Student: The target is an archaeal MIP18 family-like domain-containing protein.

Target sequence: MSQDLQLTRRQIFDELTKIVDPEIGVSIMELELIDKVDIDKGKVNVDLHLTSPFCPAVFGFKIAQDVRDNIFKVDGIKDVKVNVSNHFMAEAINKQVNESKKPSEQKEEKQEAKNENKKQAED

Starting minibinder: NSMKKKLRELLKSGDKRKFRRAALDYIFMAILENASDYIEEVYDEVKDVELNDFSIDSVIKLTEKYLKRFKDSPKVVEKLEKILEVLKEAKN

In silico complex, binder last:
Amino acid sequence: MSQDLQLTRRQIFDELTKIVDPEIGVSIMELELIDKVDIDKGKVNVDLHLTSPFCPAVFGFKIAQDVRDNIFKVDGIKDVKVNVSNHFMAEAINKQVNESKKPSEQKEEKQEAKNENKKQAED
Amino acid sequence: NSMKKKLRELLKSGDKRKFRRAALDYIFMAILENASDYIEEVYDEVKDVELNDFSIDSVIKLTEKYLKRFKDSPKVVEKLEKILEVLKEAKN
Repeated sequence: MSQDLQLTRRQIFDELTKIVDPEIGVSIMELELIDKVDIDKGKVNVDLHLTSPFCPAVFGFKIAQDVRDNIFKVDGIKDVKVNVSNHFMAEAINKQVNESKKPSEQKEEKQEAKNENKKQAED
Repeated sequence: NSMKKKLRELLKSGDKRKFRRAALDYIFMAILENASDYIEEVYDEVKDVELNDFSIDSVIKLTEKYLKRFKDSPKVVEKLEKILEVLKEAKN
């Protein structure tokens, strides 16, 4: 049994717990929105559902984007795909979220702007 | 097109809340699909309308704001003009 896989899974769920539904203000883990998390060689697939098919698309997108972005914070993650269900615009949300820039690409673009700011999220 | 058809169906149904929700969703998705660099700014404004002043007038004002804001993005303008057309029908 791989202790590294279990640690990675624990770290993913810790990150997911930090994500709140913007409308309700409660963790998506407490709302039980996460249906499945598959981890294979640093590639993560997350199935999640929204509480209503009529949830505002803006909130559905934000939750899905936060899921993907927060999982990318975990060491060893190479790719994250999010599969939203139970929503009128799920296909459009999935496409836009999964096509967004990875955090490594975003950090490279922001490196010049952050040289004097010294944003230390880990501190 | 299917966006205007869906909005008109909702308008005819008499469910004004679903109509406004669909219109606001289409506004957000038009920006997300065609001007995604601005999505953080648009997210805050759409969230504010949704939570604090969810009226047809607020949705119209937001549409008109984004038509000016994104005037150089033809795909955004095209979608927003179609949404605004149906929104104005709903005020009559």

All structures and binding effects here are computed predictions, not measurements.

What happens with the binder substitutions lysine 18 to arginine, leucine 32 to isoleucine and tyrosine 43 to glutamate?

Tutor: Lys18 has no steady contact, Leu32 lies against target Phe61 and Gln96, and Tyr43 against target Val58 and Lys62. Predicted binding is about level, so the starting design remains the incumbent. Arg18 reaches target Phe54 and Ile32 adds a backbone hydrogen bond to Gln96, while Glu43 lets go of Lys62. These effects may cancel.

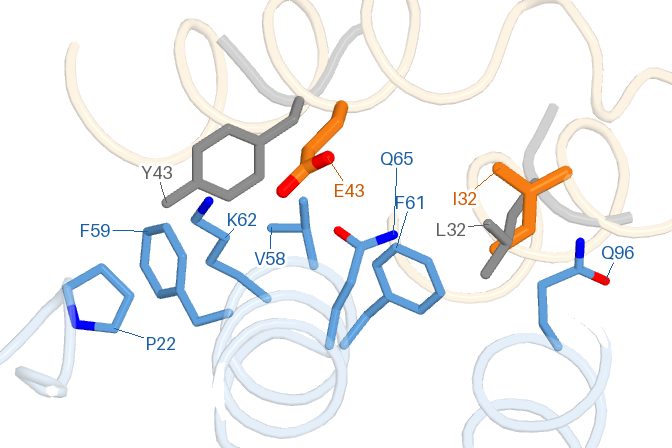
Tyrosine 43 to glutamate and leucine 32 to isoleucine, with old side chains gray, new ones orange, and target residues including Val58, Phe61 and Gln96 blue. Only one of the repeated predictions is pictured each time, with dashes for its possible hydrogen bonds; only those that persist from model to model count as bonds in the text.

Student: What about aspartate 25 to serine, tyrosine 43 to leucine and valine 59 to leucine?

Tutor: Asp25 hydrogen-bonds to the backbone of target Ala57 and touches Met89. Tyr43 meets target Val58 and Lys62, and binder Val59 has no steady partner. This mutant brings a predicted gain and becomes the incumbent. Ser25 bonds to the target backbone at both Cys55 and Ala57 and nestles against Pro56 and Phe88, so a small, neutral hydroxyl may fit better than a carboxylate. Leu43 adds target Pro22 and Phe59, while binder Leu59 stays out of contact. No single substitution can be given the credit.

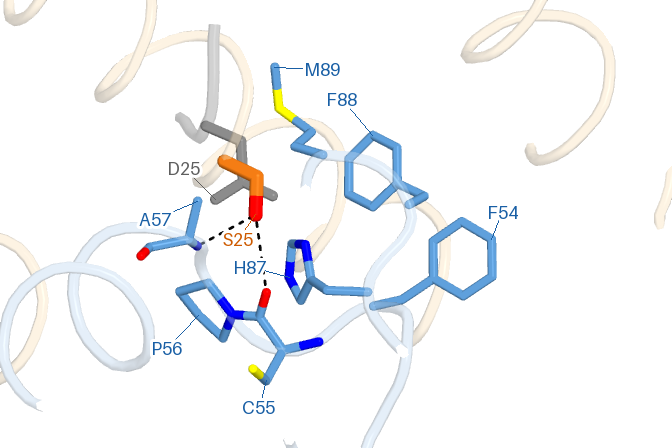
Aspartate 25 to serine, beside target Cys55, Pro56, Ala57 and Phe88.

Student: And alanine 22 to valine with lysine 47 to threonine?

Tutor: Ala22 touches target Phe88, while Lys47 hydrogen-bonds to the backbone of target Pro22 and leans on Phe59. The result is a predicted gain, and both substitutions carry forward. Val22 still meets Phe88, and Thr47 only grazes target Val58 and Phe59. Valine may cover the aromatic ring better, but the contacts do not clearly explain the improvement.

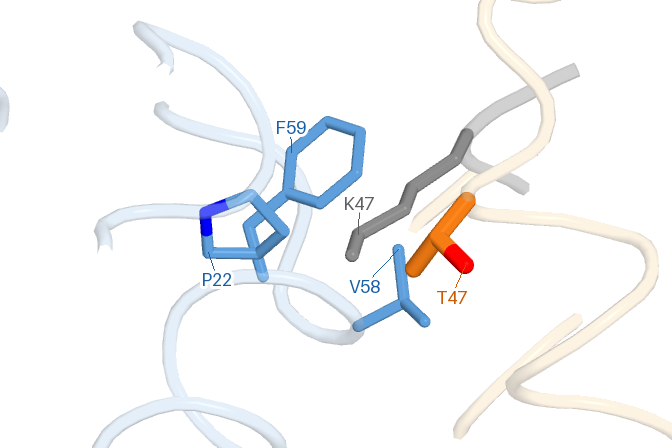
Lysine 47 to threonine near target Pro22, Val58 and Phe59, with the old binder laid onto the new pose.

Student: How do lysine 6 to methionine and leucine 43 to isoleucine fare?

Tutor: In the incumbent, Lys6 has no lasting contact and Leu43 rests on target Phe61 and Lys62. The predicted gain is large, making this mutant the incumbent. Met6 settles against target Phe54 and Phe88, and Ile43 against target Val58 and Phe61. A flexible, nonpolar methionine plausibly suits those rings, and isoleucine may fit its hydrophobic patch better. Either or both could be responsible.

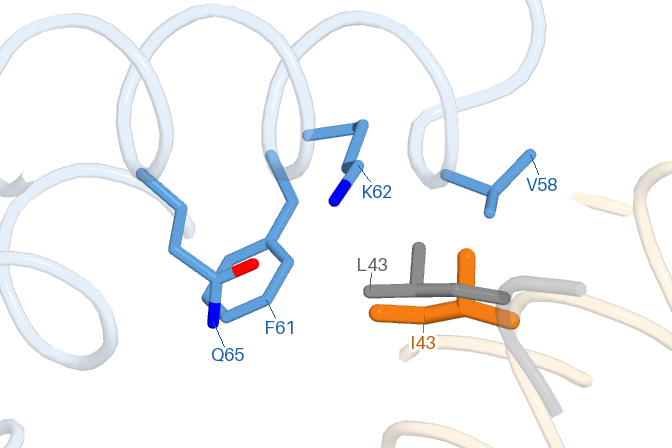
Leucine 43 to isoleucine, among target Val58, Phe61 and Lys62.

Student: What of glutamate 33 to isoleucine with isoleucine 39 to alanine?

Tutor: Glu33 touches target Gln96, and Ile39 has no steady target contact. A large predicted loss follows, so the incumbent stays. The complex is too uncertain to read new contacts from. Isoleucine may suit the polar glutamine poorly, or alanine may weaken the binder's own packing.

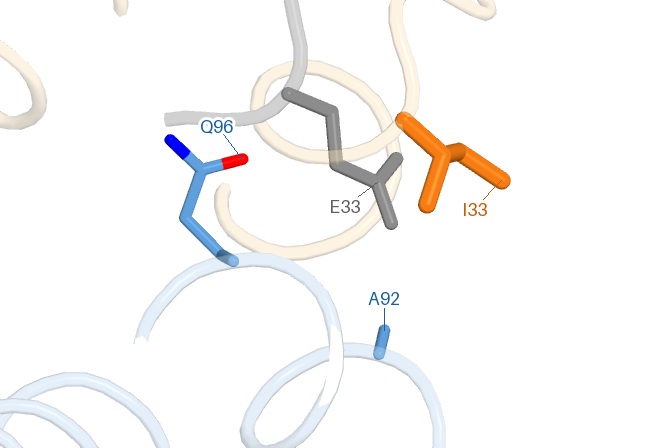
Glutamate 33 to isoleucine, near target Ala92 and Gln96.

Student: Suppose we change tyrosine 26 to phenylalanine and leucine 51 to phenylalanine?

Tutor: Tyr26 sits against target Phe88 and Met89, while Leu51 just brushes target Pro22 and Glu23. That gives a predicted loss, and neither is kept. Phe26 retains the same partners, but Phe51 finds none. The cost could lie in the missing hydroxyl or the bulkier residue at 51.

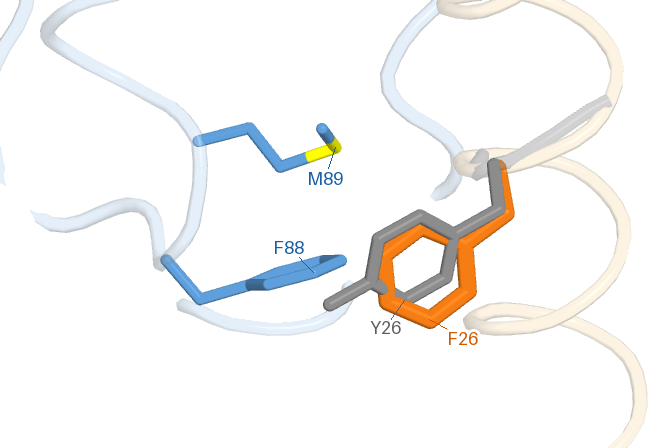
Tyrosine 26 to phenylalanine, beside target Phe88 and Met89.

Student: And tyrosine 26 to phenylalanine with glutamate 81 to lysine?

Tutor: Tyr26 again starts on target Phe88 and Met89, and Glu81 is off the interface. This too is a predicted loss. Phe26 keeps its neighbors and Lys81 gains none, so contacts do not explain it. The shared substitution suggests that the tyrosine hydroxyl matters, though neither mutant isolates it.

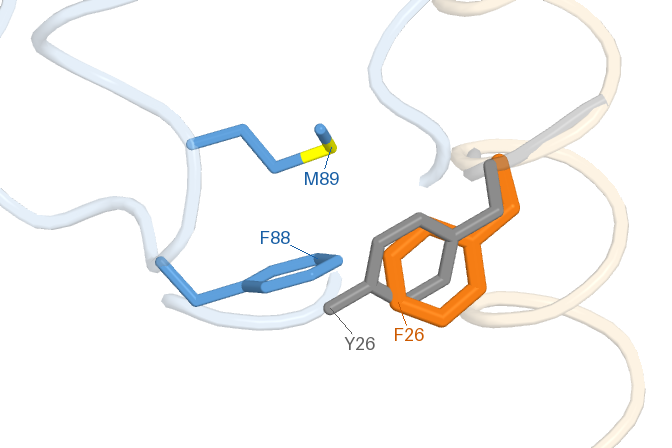
Tyrosine 26 to phenylalanine, with target Phe88 and Met89.

Student: What comes of arginine 17 to glutamate with glutamate 33 to isoleucine?

Tutor: Arg17 forms a salt bridge with target Glu23, and Glu33 touches target Gln96. The predicted loss is large, and no reliable binding arrangement emerges. Reversing the charge at 17 probably turns attraction into repulsion, although Ile33 may contribute too.

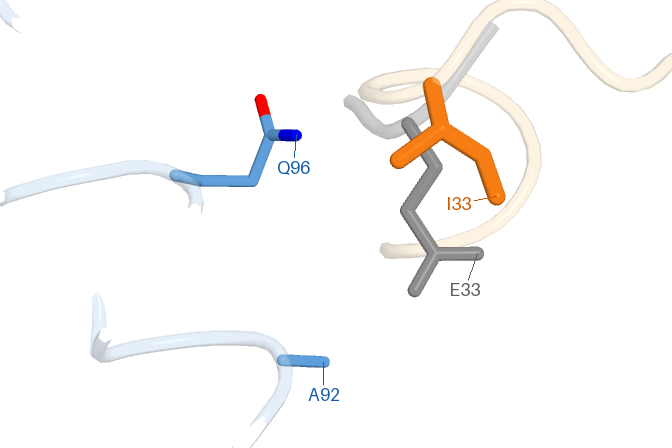
Glutamate 33 to isoleucine, beside target Ala92 and Gln96.

Student: What if tyrosine 26 to phenylalanine accompanies glutamate 33 to isoleucine?

Tutor: Tyr26 contacts target Phe88 and Met89, and Glu33 target Gln96. The pair yields a predicted loss. Both replacements keep those partners, so the missing polar groups may be the cause. The loss is milder than in the earlier Ile33 mutants, which suggests that their other substitutions added to the damage.

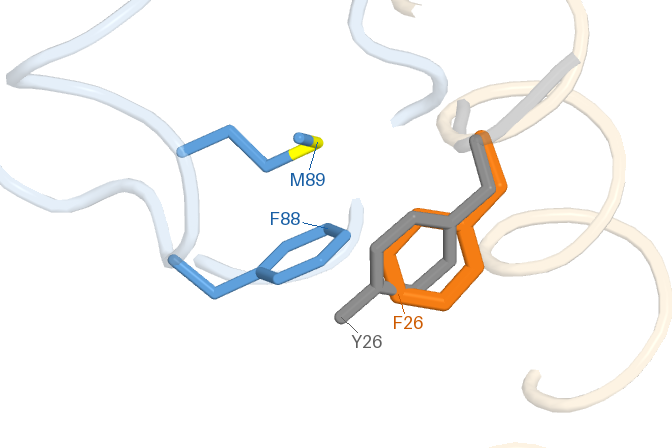
Tyrosine 26 to phenylalanine, next to target Phe88 and Met89.

Student: How about serine 25 to isoleucine and tyrosine 26 to glutamine?

Tutor: Ser25 hydrogen-bonds to the target backbone at Cys55 and Ala57, and Tyr26 covers target Phe88 and Met89. This mutant suffers a large predicted loss, and its position on the target is uncertain. Isoleucine cannot make serine's side-chain hydrogen bonds and may be too bulky, while glutamine gives up an aromatic surface.

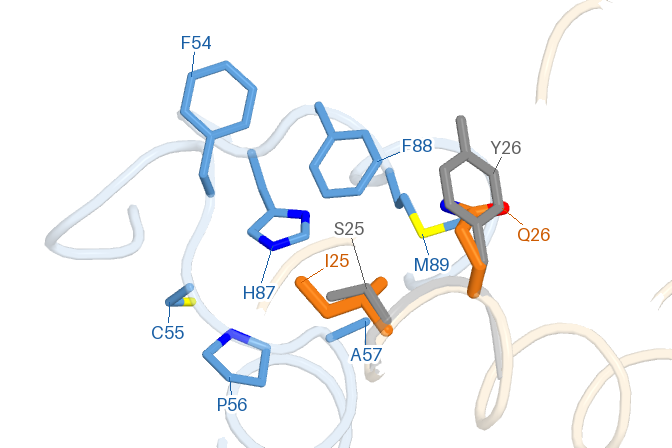
Serine 25 to isoleucine and tyrosine 26 to glutamine near target Cys55, Ala57, Phe88 and Met89, with the mutant laid onto the incumbent's pose.

Student: And arginine 17 to tyrosine with leucine 24 to valine?

Tutor: Arg17 pairs with target Glu23, and Leu24 rests on target Pro56. The prediction is essentially unchanged, so the incumbent holds. Tyr17 only skims Glu23, while Val24 still reaches Pro56. That salt bridge seems dispensable here, perhaps because binder Arg21 also pairs with Glu23.

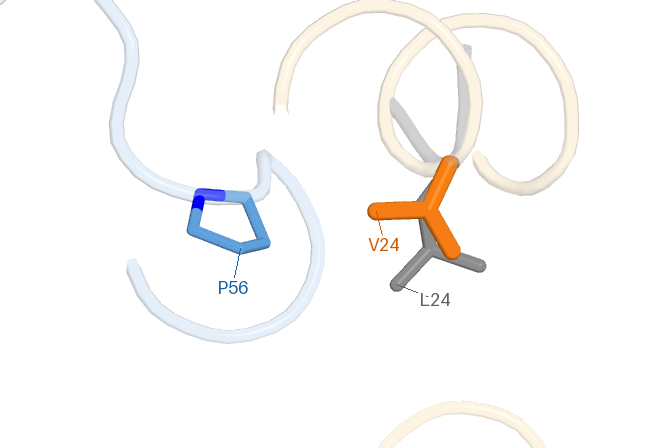
Leucine 24 to valine, beside target Pro56.

Student: What does leucine 24 to valine do alongside glutamate 33 to histidine?

Tutor: Leu24 meets target Pro56, and Glu33 target Gln96. Here there is a large predicted loss. Val24 keeps Pro56, but His33 hardly reaches Gln96. Some new contacts form elsewhere, yet binder Met6 leaves target Phe54, Ile43 leaves target Phe61, and Glu40 loses its hydrogen bond to target Gln65. Since Val24 is tolerated in the previous mutant, histidine is the likelier cause.

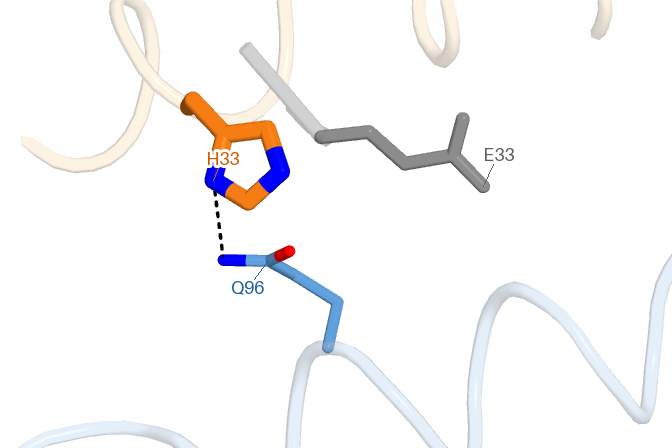
Glutamate 33 to histidine near target Gln96, with the old binder laid onto the new pose.

Student: What about glutamate 33 to isoleucine, aspartate 37 to glutamate and isoleucine 39 to alanine?

Tutor: Of these, only Glu33 steadily touches the target, at Gln96. Together they produce a large predicted loss. None of the new residues holds a contact, and the binder shifts, bringing its Tyr66 onto target Pro56 and Val58 while its Ile43 leaves Val58. Both mutants combining Ile33 with Ala39 fare very poorly, so Ile39 may help support the binding helices.

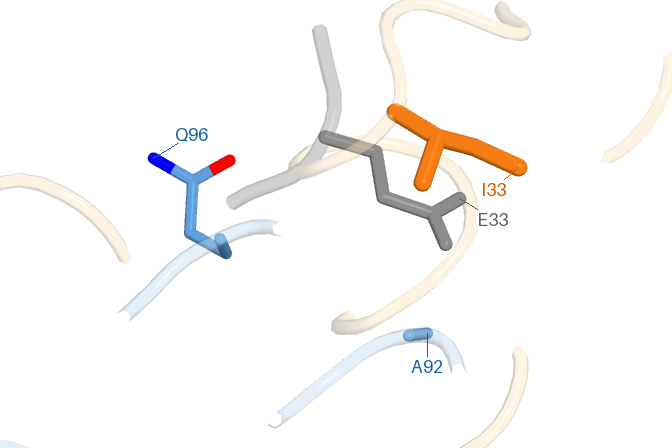
Glutamate 33 to isoleucine, with target Ala92 and Gln96.

Student: And arginine 17 to phenylalanine with leucine 32 to valine?

Tutor: Arg17 makes its salt bridge to target Glu23, and Leu32 lies against target Phe61 and Gln96. A predicted loss leaves the incumbent in place. Phe17 has no steady partner, Val32 keeps the same neighbors, and binder Arg21 slips off target Cys55. Since Tyr17 is tolerated, the missing salt bridge is an incomplete explanation; the shorter valine may fill its space less well.

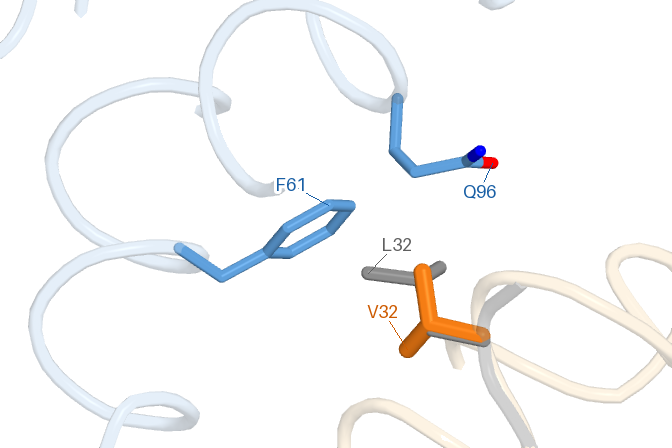
Leucine 32 to valine, near target Phe61 and Gln96.

Student: How do arginine 21 to leucine and leucine 24 to tyrosine turn out?

Tutor: Arg21 forms a salt bridge with target Glu23 and lies along Cys55 and Pro56, and Leu24 also touches Pro56. The outcome is a large predicted loss. Leu21 retains only Pro56. Tyr24 extends to target Val58, while binder Val46 and Thr47 lose target Val58 and Phe59, respectively. Both the lost charge pair and crowding by tyrosine are plausible causes.

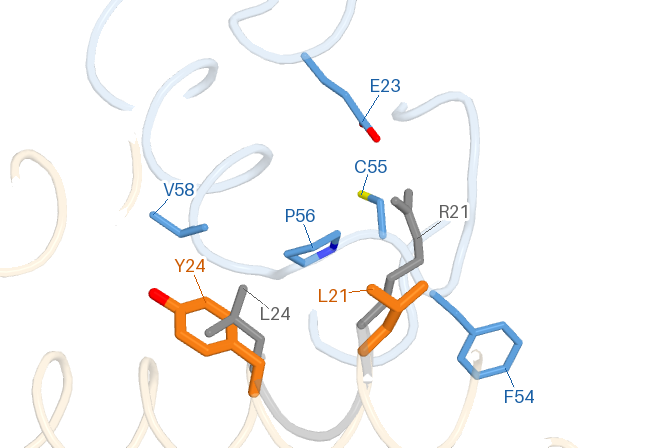
Arginine 21 to leucine and leucine 24 to tyrosine, among target Glu23, Cys55, Pro56 and Val58.

Student: What happens with methionine 29 to glutamine and leucine 32 to phenylalanine?

Tutor: Met29 nestles among target Ala57, Met89, Ala92 and Ile93, while Leu32 meets target Phe61 and Gln96. The mutant shows a predicted loss. Gln29 keeps only Met89, and although Phe32 adds Ala92, binder Glu33 parts from Gln96. A polar amide probably suits this hydrophobic patch less well than methionine does.

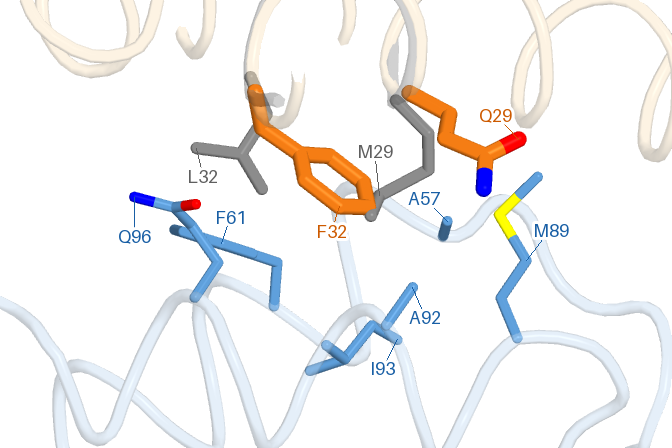
Methionine 29 to glutamine and leucine 32 to phenylalanine, among target Phe61, Met89, Ala92 and Ile93.

Student: And serine 25 to alanine with isoleucine 43 to valine?

Tutor: Ser25 bonds to the backbone of target Cys55 and Ala57, and Ile43 rests on target Val58 and Phe61. These small substitutions bring a large predicted loss. Ala25 touches target Phe88 and Met89 but makes no hydrogen bonds, whereas Val43 keeps its partners and adds target Lys62. Binder Met6 also leaves target Phe54, and Tyr26 leaves Phe88. The missing hydroxyl is the likeliest cause, though it is not isolated.

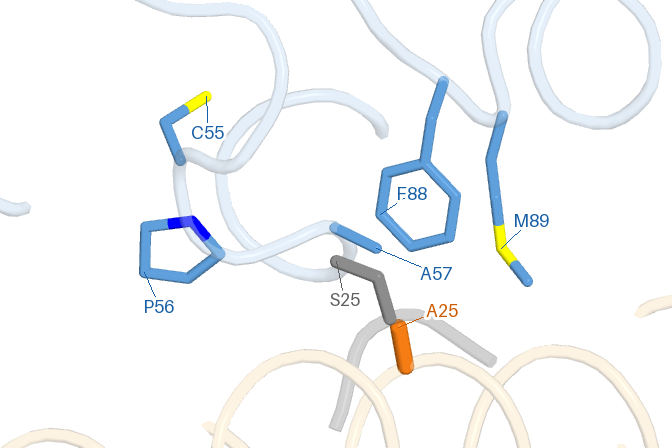
Serine 25 to alanine, beside target Cys55, Ala57, Phe88 and Met89.

Student: Which design comes out best overall?

Tutor: It is the incumbent from the fourth mutant, a large predicted gain over the start, with a confidently modelled interface. It carries Met6, Val22, Ser25, Ile43, Thr47 and Leu59.

Its sequence: NSMKKMLRELLKSGDKRKFRRVALSYIFMAILENASDYIEEVIDEVTDVELNDFSIDSLIKLTEKYLKRFKDSPKVVEKLEKILEVLKEAKN

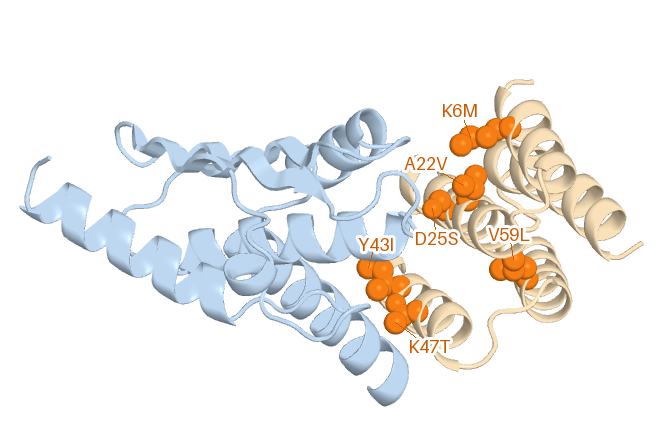
The whole final complex, with the target pale blue, the binder pale orange and side chains that differ from the start as orange spheres.

Student: So what does this target want from a binder?

Tutor: The predictions favor a small hydrogen-bonding side chain, Ser25, against the target backbone at Cys55 and Ala57, surrounded by hydrophobic packing. Binder Met6, Val22 and Tyr26 cover the target patch of Phe54, Phe88 and Met89, and binder Met29 reaches target Ala92 and Ile93. Binder Phe28, Leu32, Ile43 and Val46 supply nonpolar surface around target Val58 and Phe61. Among polar contacts, the predictions favor keeping Arg21 by target Glu23 and Glu33 by target Gln96, while position 17 appears to accept arginine or tyrosine.

They disfavor mutants that remove the hydroxyl at binder position 25 or 26, make 29 polar, put a negative charge at 17, replace Arg21 or Glu33, or shrink Ile39 to alanine. Because every substitution comes with others, each of these preferences remains an inference.